User: Which surface does this 87-residue minibinder cover on its target, a NADAR domain-containing protein from Pseudomonadota?

Target: MTCGVRPFLKGFLSQWHPSNFSVDGIAFGNAEQFMMYKKATLFGDGMIAEKIVAAKHPSDHKRLGQQVRGFIQQDWDANKVEIVHAGNWAKFTQNKGLRKKLLATGNAILVEANPKDIIWGVGLAENDPDITNPDCWRGQNLLGEILMRVRAELADD

Starting binder: MSFFSEAWGSFGGKPTEEDLEFYGRMVRFYAEVIEELQEELEALERAGASPSILKEYRDSRAQKEKAESWYEELEEVYEEIREELER

Folding the sequences together gives this model.
Amino acid sequence: MTCGVRPFLKGFLSQWHPSNFSVDGIAFGNAEQFMMYKKATLFGDGMIAEKIVAAKHPSDHKRLGQQVRGFIQQDWDANKVEIVHAGNWAKFTQNKGLRKKLLATGNAILVEANPKDIIWGVGLAENDPDITNPDCWRGQNLLGEILMRVRAELADD
Amino acid sequence: MSFFSEAWGSFGGKPTEEDLEFYGRMVRFYAEVIEELQEELEALERAGASPSILKEYRDSRAQKEKAESWYEELEEVYEEIREELER
């Protein structure tokens, strides 16, 4: 029947949801930690990369990612989608409960509600009445698109 | 999801209404995560004791414990901001 737009107000789709997974023998506790670790290694900042792996809270992961030395926006933009996809692939393939919840979203269009993020989200708050209308979005919703790709890939797996 | 903020103890100057709103959303976010995981754990308890179910239960319990710890810390920051804004 109708496949609606579904803003994700549910926490399991968030980069900050607790999720243990490993990539190349390194353990991570959430997708934000992985993203910031890969950002640090992309720019060769081994000291920040080690601090990110050692930190426990997503807010620290984000803060450390903002301290990555040698950051070049163009290089980050060229890699960020693949990095976030790899982290979410690991998150949802290594956590069966999260995988089930992601697949249960069916064909809904997943939308990250963040009024201050026009790259990863749609630039609208979760309680904004316009959030279910794609014509009103102010952002690219890259996280929502990545999650829908992971969902499709898992369905074919 | 991109989160603003070096906000965990990095207020620079005084906190703002935007800081209060952010931390309020994060507290509500983790409260919802905890509730959903509790429901999932209860469903897994009813599903039996196969090795797959037991692993899934342990994973979800670990996720809930982390969310509870983060919720408590975020709630403390939220209250500190609230008190500071009241002077």

Advisor: The binder's second and third helices cover a target loop running from G11 to N20, along with patches around the target's H57 and P58 and its lysines K96, K100 and K101. All structures and effects here come from computation, with none measured experimentally.

User: With the starting binder as the template, what does F29H do?

Advisor: F29H is predicted to be very harmful. In the template, F29 on helix 2 rests against the target's G11, S14 and W16, whereas the variant has no reliable placement. Histidine is smaller and more polar, so it probably replaces that hydrophobic face poorly.

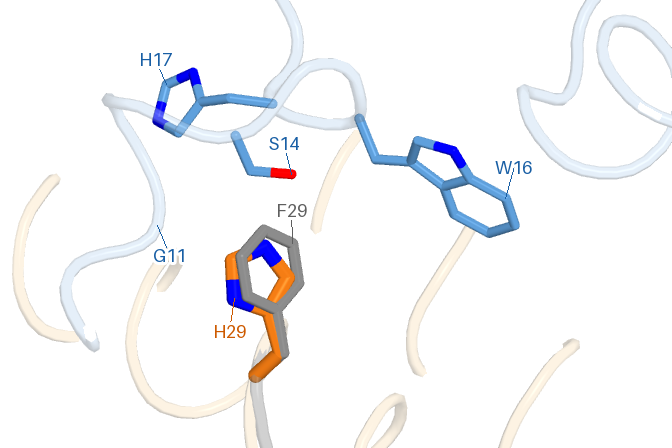
F29H is overlaid on the template's pose near target G11, S14 and W16, with the old side chain gray, the new one orange and target residues blue. The close-ups each come from a single predicted structure, whose polar contacts are dashed; the text goes by what most predictions agree on, which may be fewer bonds.

User: What about F3W/A67I?

Advisor: This design is expected to be a much weaker binder. F3 on helix 1 has no stable target contact, and A67 on helix 3 only grazes the target's P18. Added bulk may disturb the fit, but the variant's position is uncertain and neither substitution can be singled out.

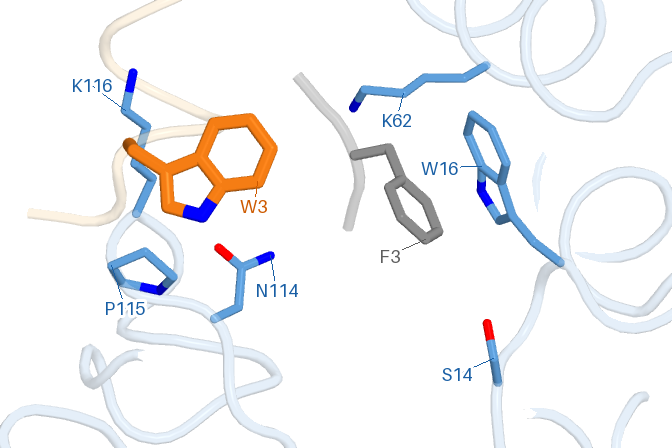
F3W is overlaid on the template's pose near target S14, W16 and P115.

User: And L37H?

Advisor: L37H is predicted to impair binding severely. This helix 2 leucine only brushes the target's H17 and K101, so its contacts hardly explain the result. It may instead support the packing of the binder's own helices.

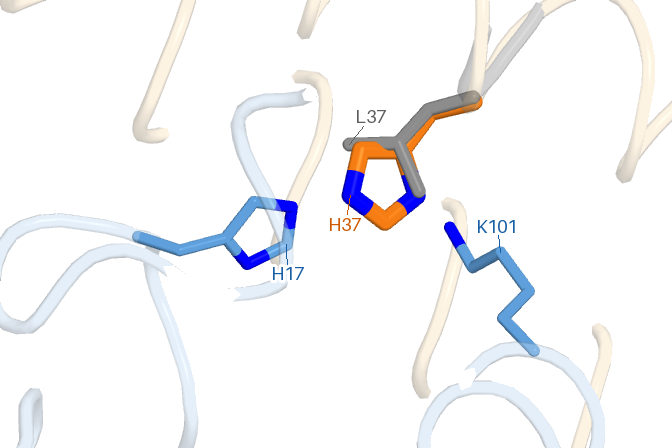
L37H is overlaid on the template's pose beside target H17 and K101.

User: How does M26V/F29Q fare?

Advisor: The pair is predicted to be deleterious. Both original helix 2 residues lie against the target's W16, and the variant finds no convincing pose. A shorter valine and a polar glutamine probably cover that tryptophan less well, though their effects cannot be separated.

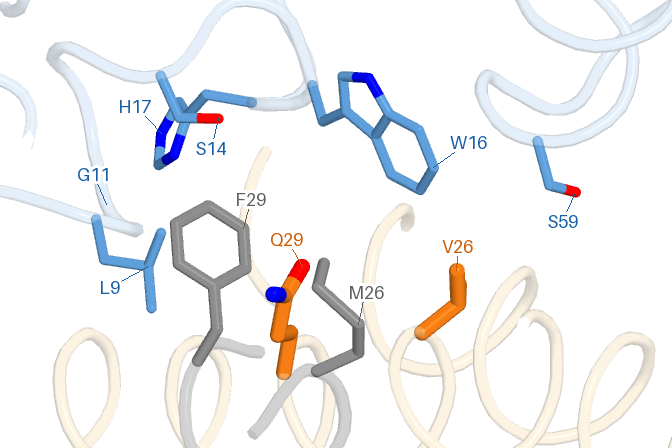
M26V/F29Q is shown with target G11, S14 and W16.

User: What happens with F29S/E32I?

Advisor: It is predicted to be strongly deleterious. The binder's E32 has no lasting target contact, while serine removes the ring that meets the target's G11, S14 and W16. That loss is a plausible cause, but E32I may contribute, and the new contacts cannot be trusted.

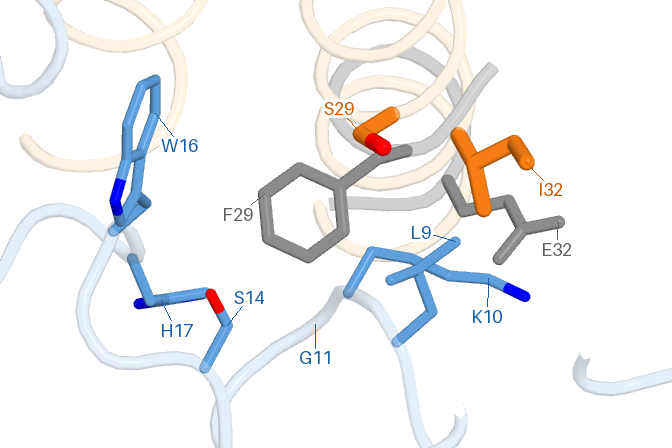
F29S/E32I is shown with target L9, G11, S14 and W16.

User: What does W70V do?

Advisor: W70V is expected to give a far weaker binder. W70 on helix 3 nestles against the target's P18, H57 and P58 and hydrogen-bonds to H57. Proline rings pair well with aromatic faces, and valine offers neither such a face nor a hydrogen-bond donor.

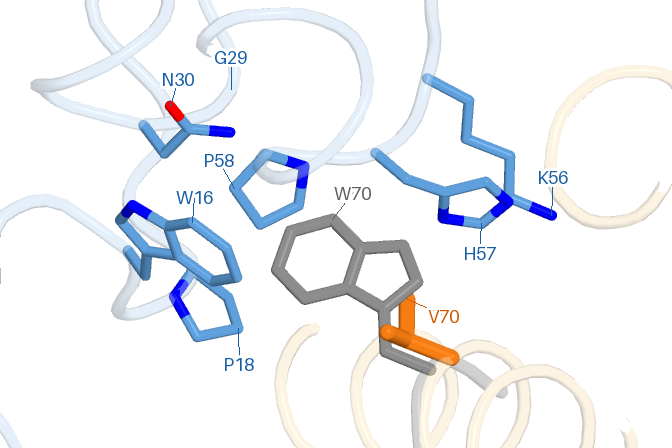
W70V is shown with target P18, H57 and P58.

User: And W70R?

Advisor: This too is predicted to be very harmful, leaving no dependable pose. Arginine is long and can donate hydrogen bonds, which suggests that reach and a donor cannot replace tryptophan's rigid ring between the target's prolines.

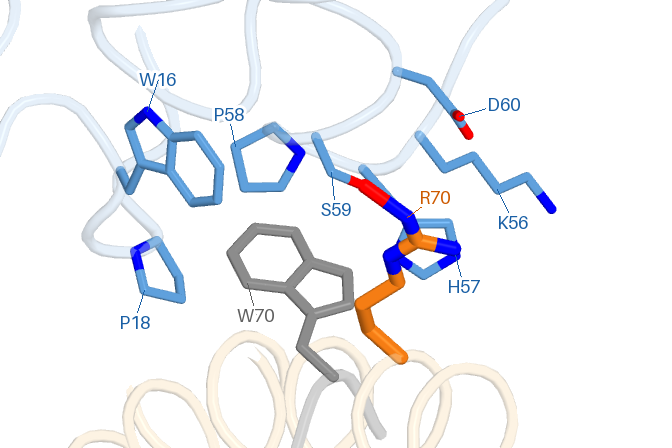
W70R is shown with target P18, K56, H57 and P58.

User: What about Y30R?

Advisor: Y30R is predicted to impair binding greatly. Y30 on helix 2 leans on the target's W16 and hydrogen-bonds to its backbone. A flexible, charged arginine probably cannot reproduce that geometry, although its own contacts remain unresolved.

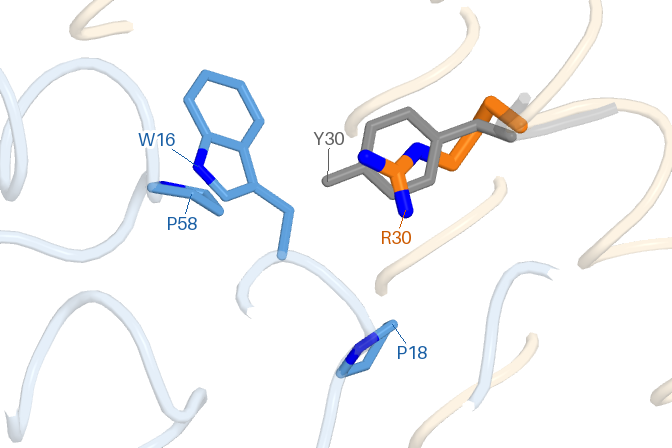
Y30R is overlaid on the template's pose near target W16, P18 and P58.

User: How does E32A/A67M turn out?

Advisor: A much weaker binder is expected, with no clear placement. E32 makes no steady contact and A67 scarcely reaches the target's P18, so lost contacts explain little. Both designs that enlarge A67 fare badly, hinting at limited room, but each carries another substitution.

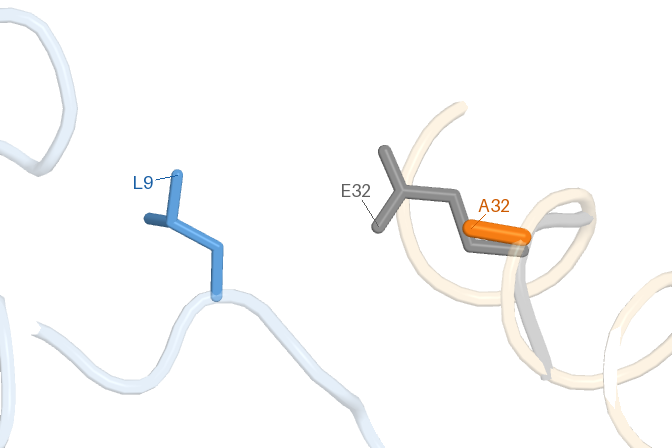
E32A is overlaid on the template's pose near target L9.

User: What does W70A do?

Advisor: W70A is predicted to be highly deleterious. A methyl group cannot span the target's P18, H57 and P58 or hydrogen-bond to H57. Together with valine and arginine, it points to a need for the large aromatic ring.

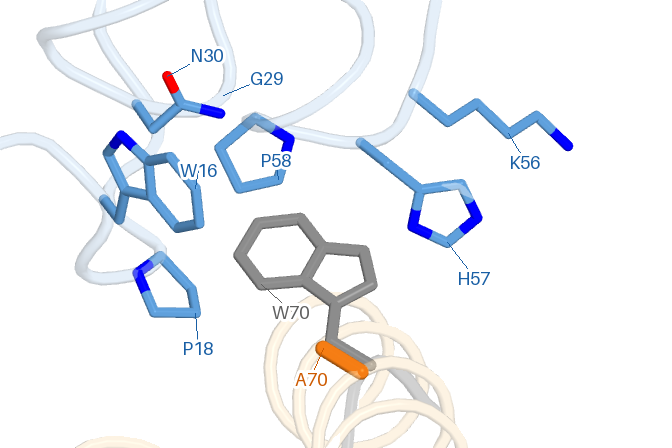
W70A is shown with target P18, H57 and P58.

User: And Q63L?

Advisor: Q63L is predicted to be very helpful, and this design becomes the template. On helix 3, glutamine touches the target's H17 and P18, while leucine lies along P18, S19 and N20. A nonpolar side chain probably suits the surface around this proline better, and avoids burying an amide.

The binder also shifts. Its F3 now reaches the target's S59 and its V33 reaches P18, while its Y30 stops packing against W16, so the benefit may extend beyond the leucine's own contacts.

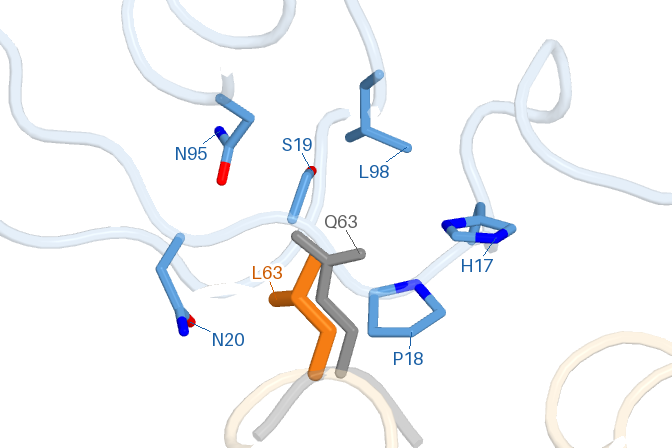
Q63L is shown with target H17, P18, S19 and N20.

User: On that template, what does F3L/E36Y do?

Advisor: It is predicted to be very harmful. F3 now sits against the target's S59 and D60, and E36 on helix 2 skims the target's G11, F12 and K101. The variant cannot be placed reliably, and either losing the ring at position 3 or trading a charge for bulk at 36 could be responsible.

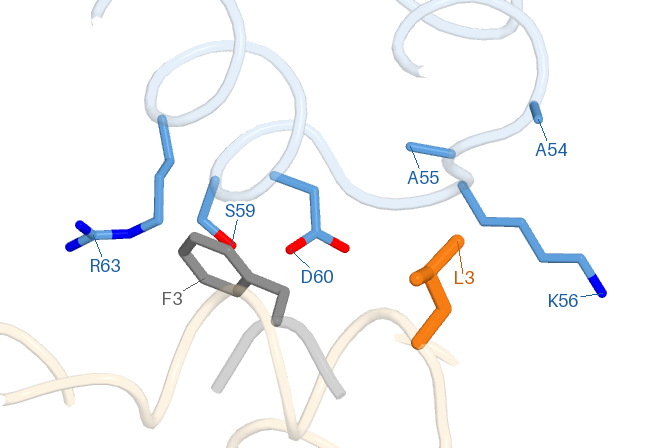
F3L is overlaid on the template's pose near target S59 and D60.

User: What about S52D/D59Q?

Advisor: This pair is predicted to improve binding, and it joins Q63L in the template. On helix 3, D59 has no stable partner, whereas Q59 hydrogen-bonds to the backbone of the target's Q94 and K96. Position 52 only grazes K96 before and after. The binder's K55 gains packing against K96, and its E56 against the target's G97 and K100, while its K66 loses a hydrogen bond to the target's N20.

Glutamine reaches farther than aspartate and can donate hydrogen bonds, which may explain the gain. However, D52 also puts a negative charge near a target lysine, and neither substitution is made alone.

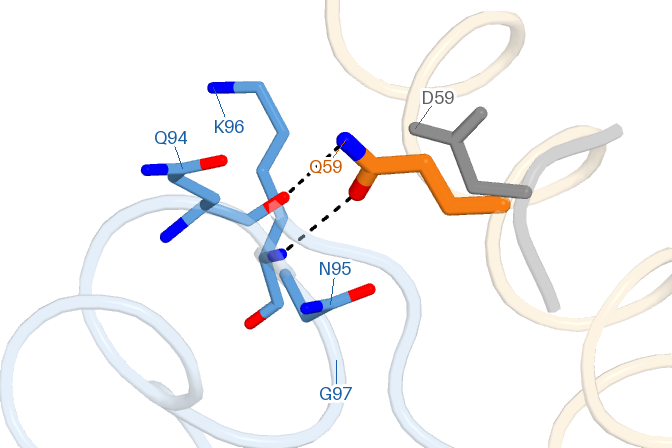
D59Q is shown with target Q94, N95, K96 and G97.

User: How does F29H/L63D fare?

Advisor: It is expected to be a far weaker binder. In the template, F29 meets the target's S14 and W16, and L63 meets its P18, S19, N20 and L98. Both contacts give way to polar side chains, and no trustworthy pose remains. F29H is already predicted to be harmful alone, so the aspartate's share is unknown.

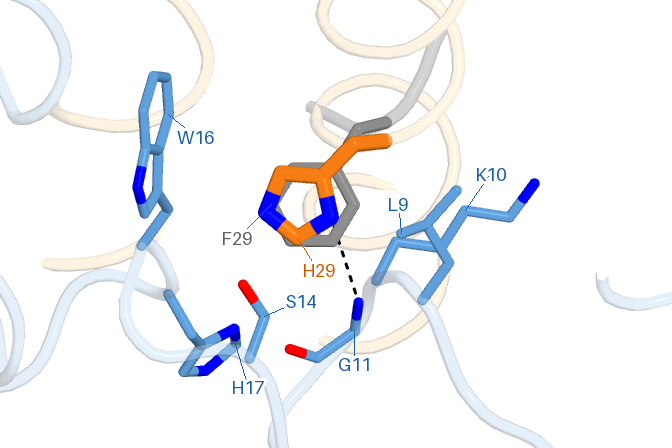
F29H is shown with target G11, S14 and W16.

User: And K66V?

Advisor: K66V is predicted to impair binding sharply. K66 on helix 3 lies against the target's P18, but valine keeps no steady contact. The pose shifts, and the binder's W70 loses its hydrogen bond to the target's H57. Lysine's long carbon chain may help seat this helix in a way that short, branched valine cannot.

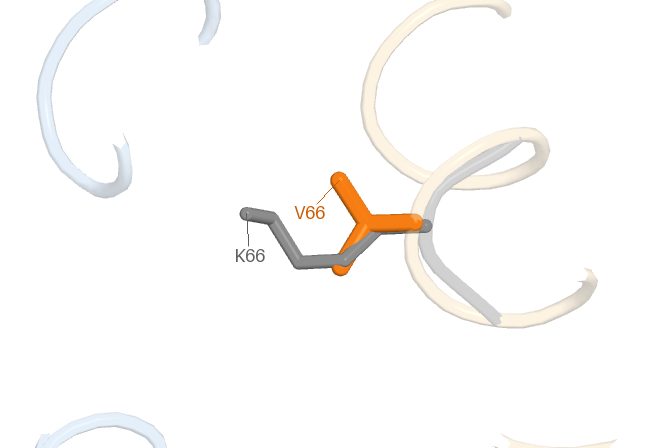
K66V is shown with the old binder laid onto the new pose and no target residue near enough to draw.

User: What does D52S/E56K do?

Advisor: It is predicted to be strongly deleterious. Position 52 returns to serine, with only a glancing contact at stake. E56 on helix 3, however, rests on the target's K96, G97 and K100 and forms a salt bridge with K100. Repulsion from those lysines is the likelier cause, though E56K is not isolated and the variant's pose is uncertain.

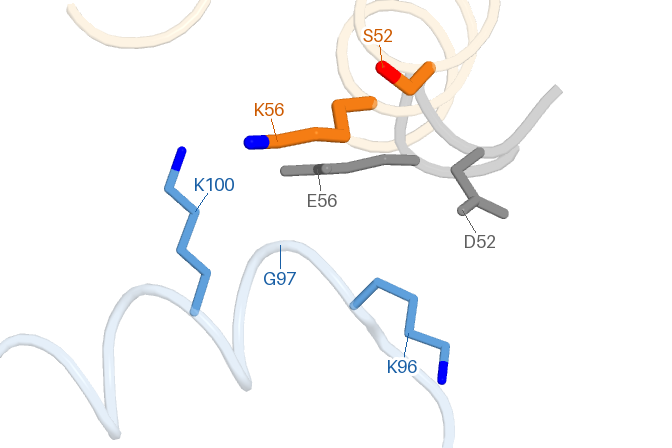
D52S/E56K is shown with target K96, G97 and K100.

User: Which design is best overall, and what does this target want from a binder?

Advisor: The best carries S52D/D59Q/Q63L and is expected to be a much stronger binder than the start, with a confidently modelled interface.

Its sequence is: MSFFSEAWGSFGGKPTEEDLEFYGRMVRFYAEVIEELQEELEALERAGASPDILKEYRQSRALKEKAESWYEELEEVYEEIREELER

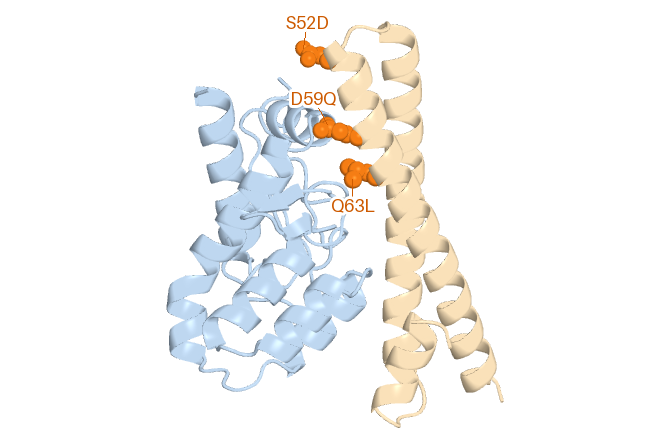
The final complex shows the target in pale blue and the binder in pale orange, with the S52D/D59Q/Q63L side chains as orange spheres.

The predictions favor aromatic and nonpolar cover for the target's loop. The binder's F29 lies against W16 while its Y30 hydrogen-bonds to that residue's backbone. Around the target's P18, the binder supplies V33, a leucine at 63, a long side chain at 66 and a tryptophan at 70, which joins the binder's E73 in hydrogen-bonding to the target's H57.

Along the lysine-rich patch, they favor polar partners: the binder's E40 and E56 pair with the target's K101 and K100, and its Q59, introduced together with D52, reaches the target's backbone.

They disfavor small or polar replacements for the binder's interface aromatics, histidine at 37 and valine at 66. Less certainly, since these substitutions come in pairs, they also argue against positive charge at 56 and extra bulk at 67.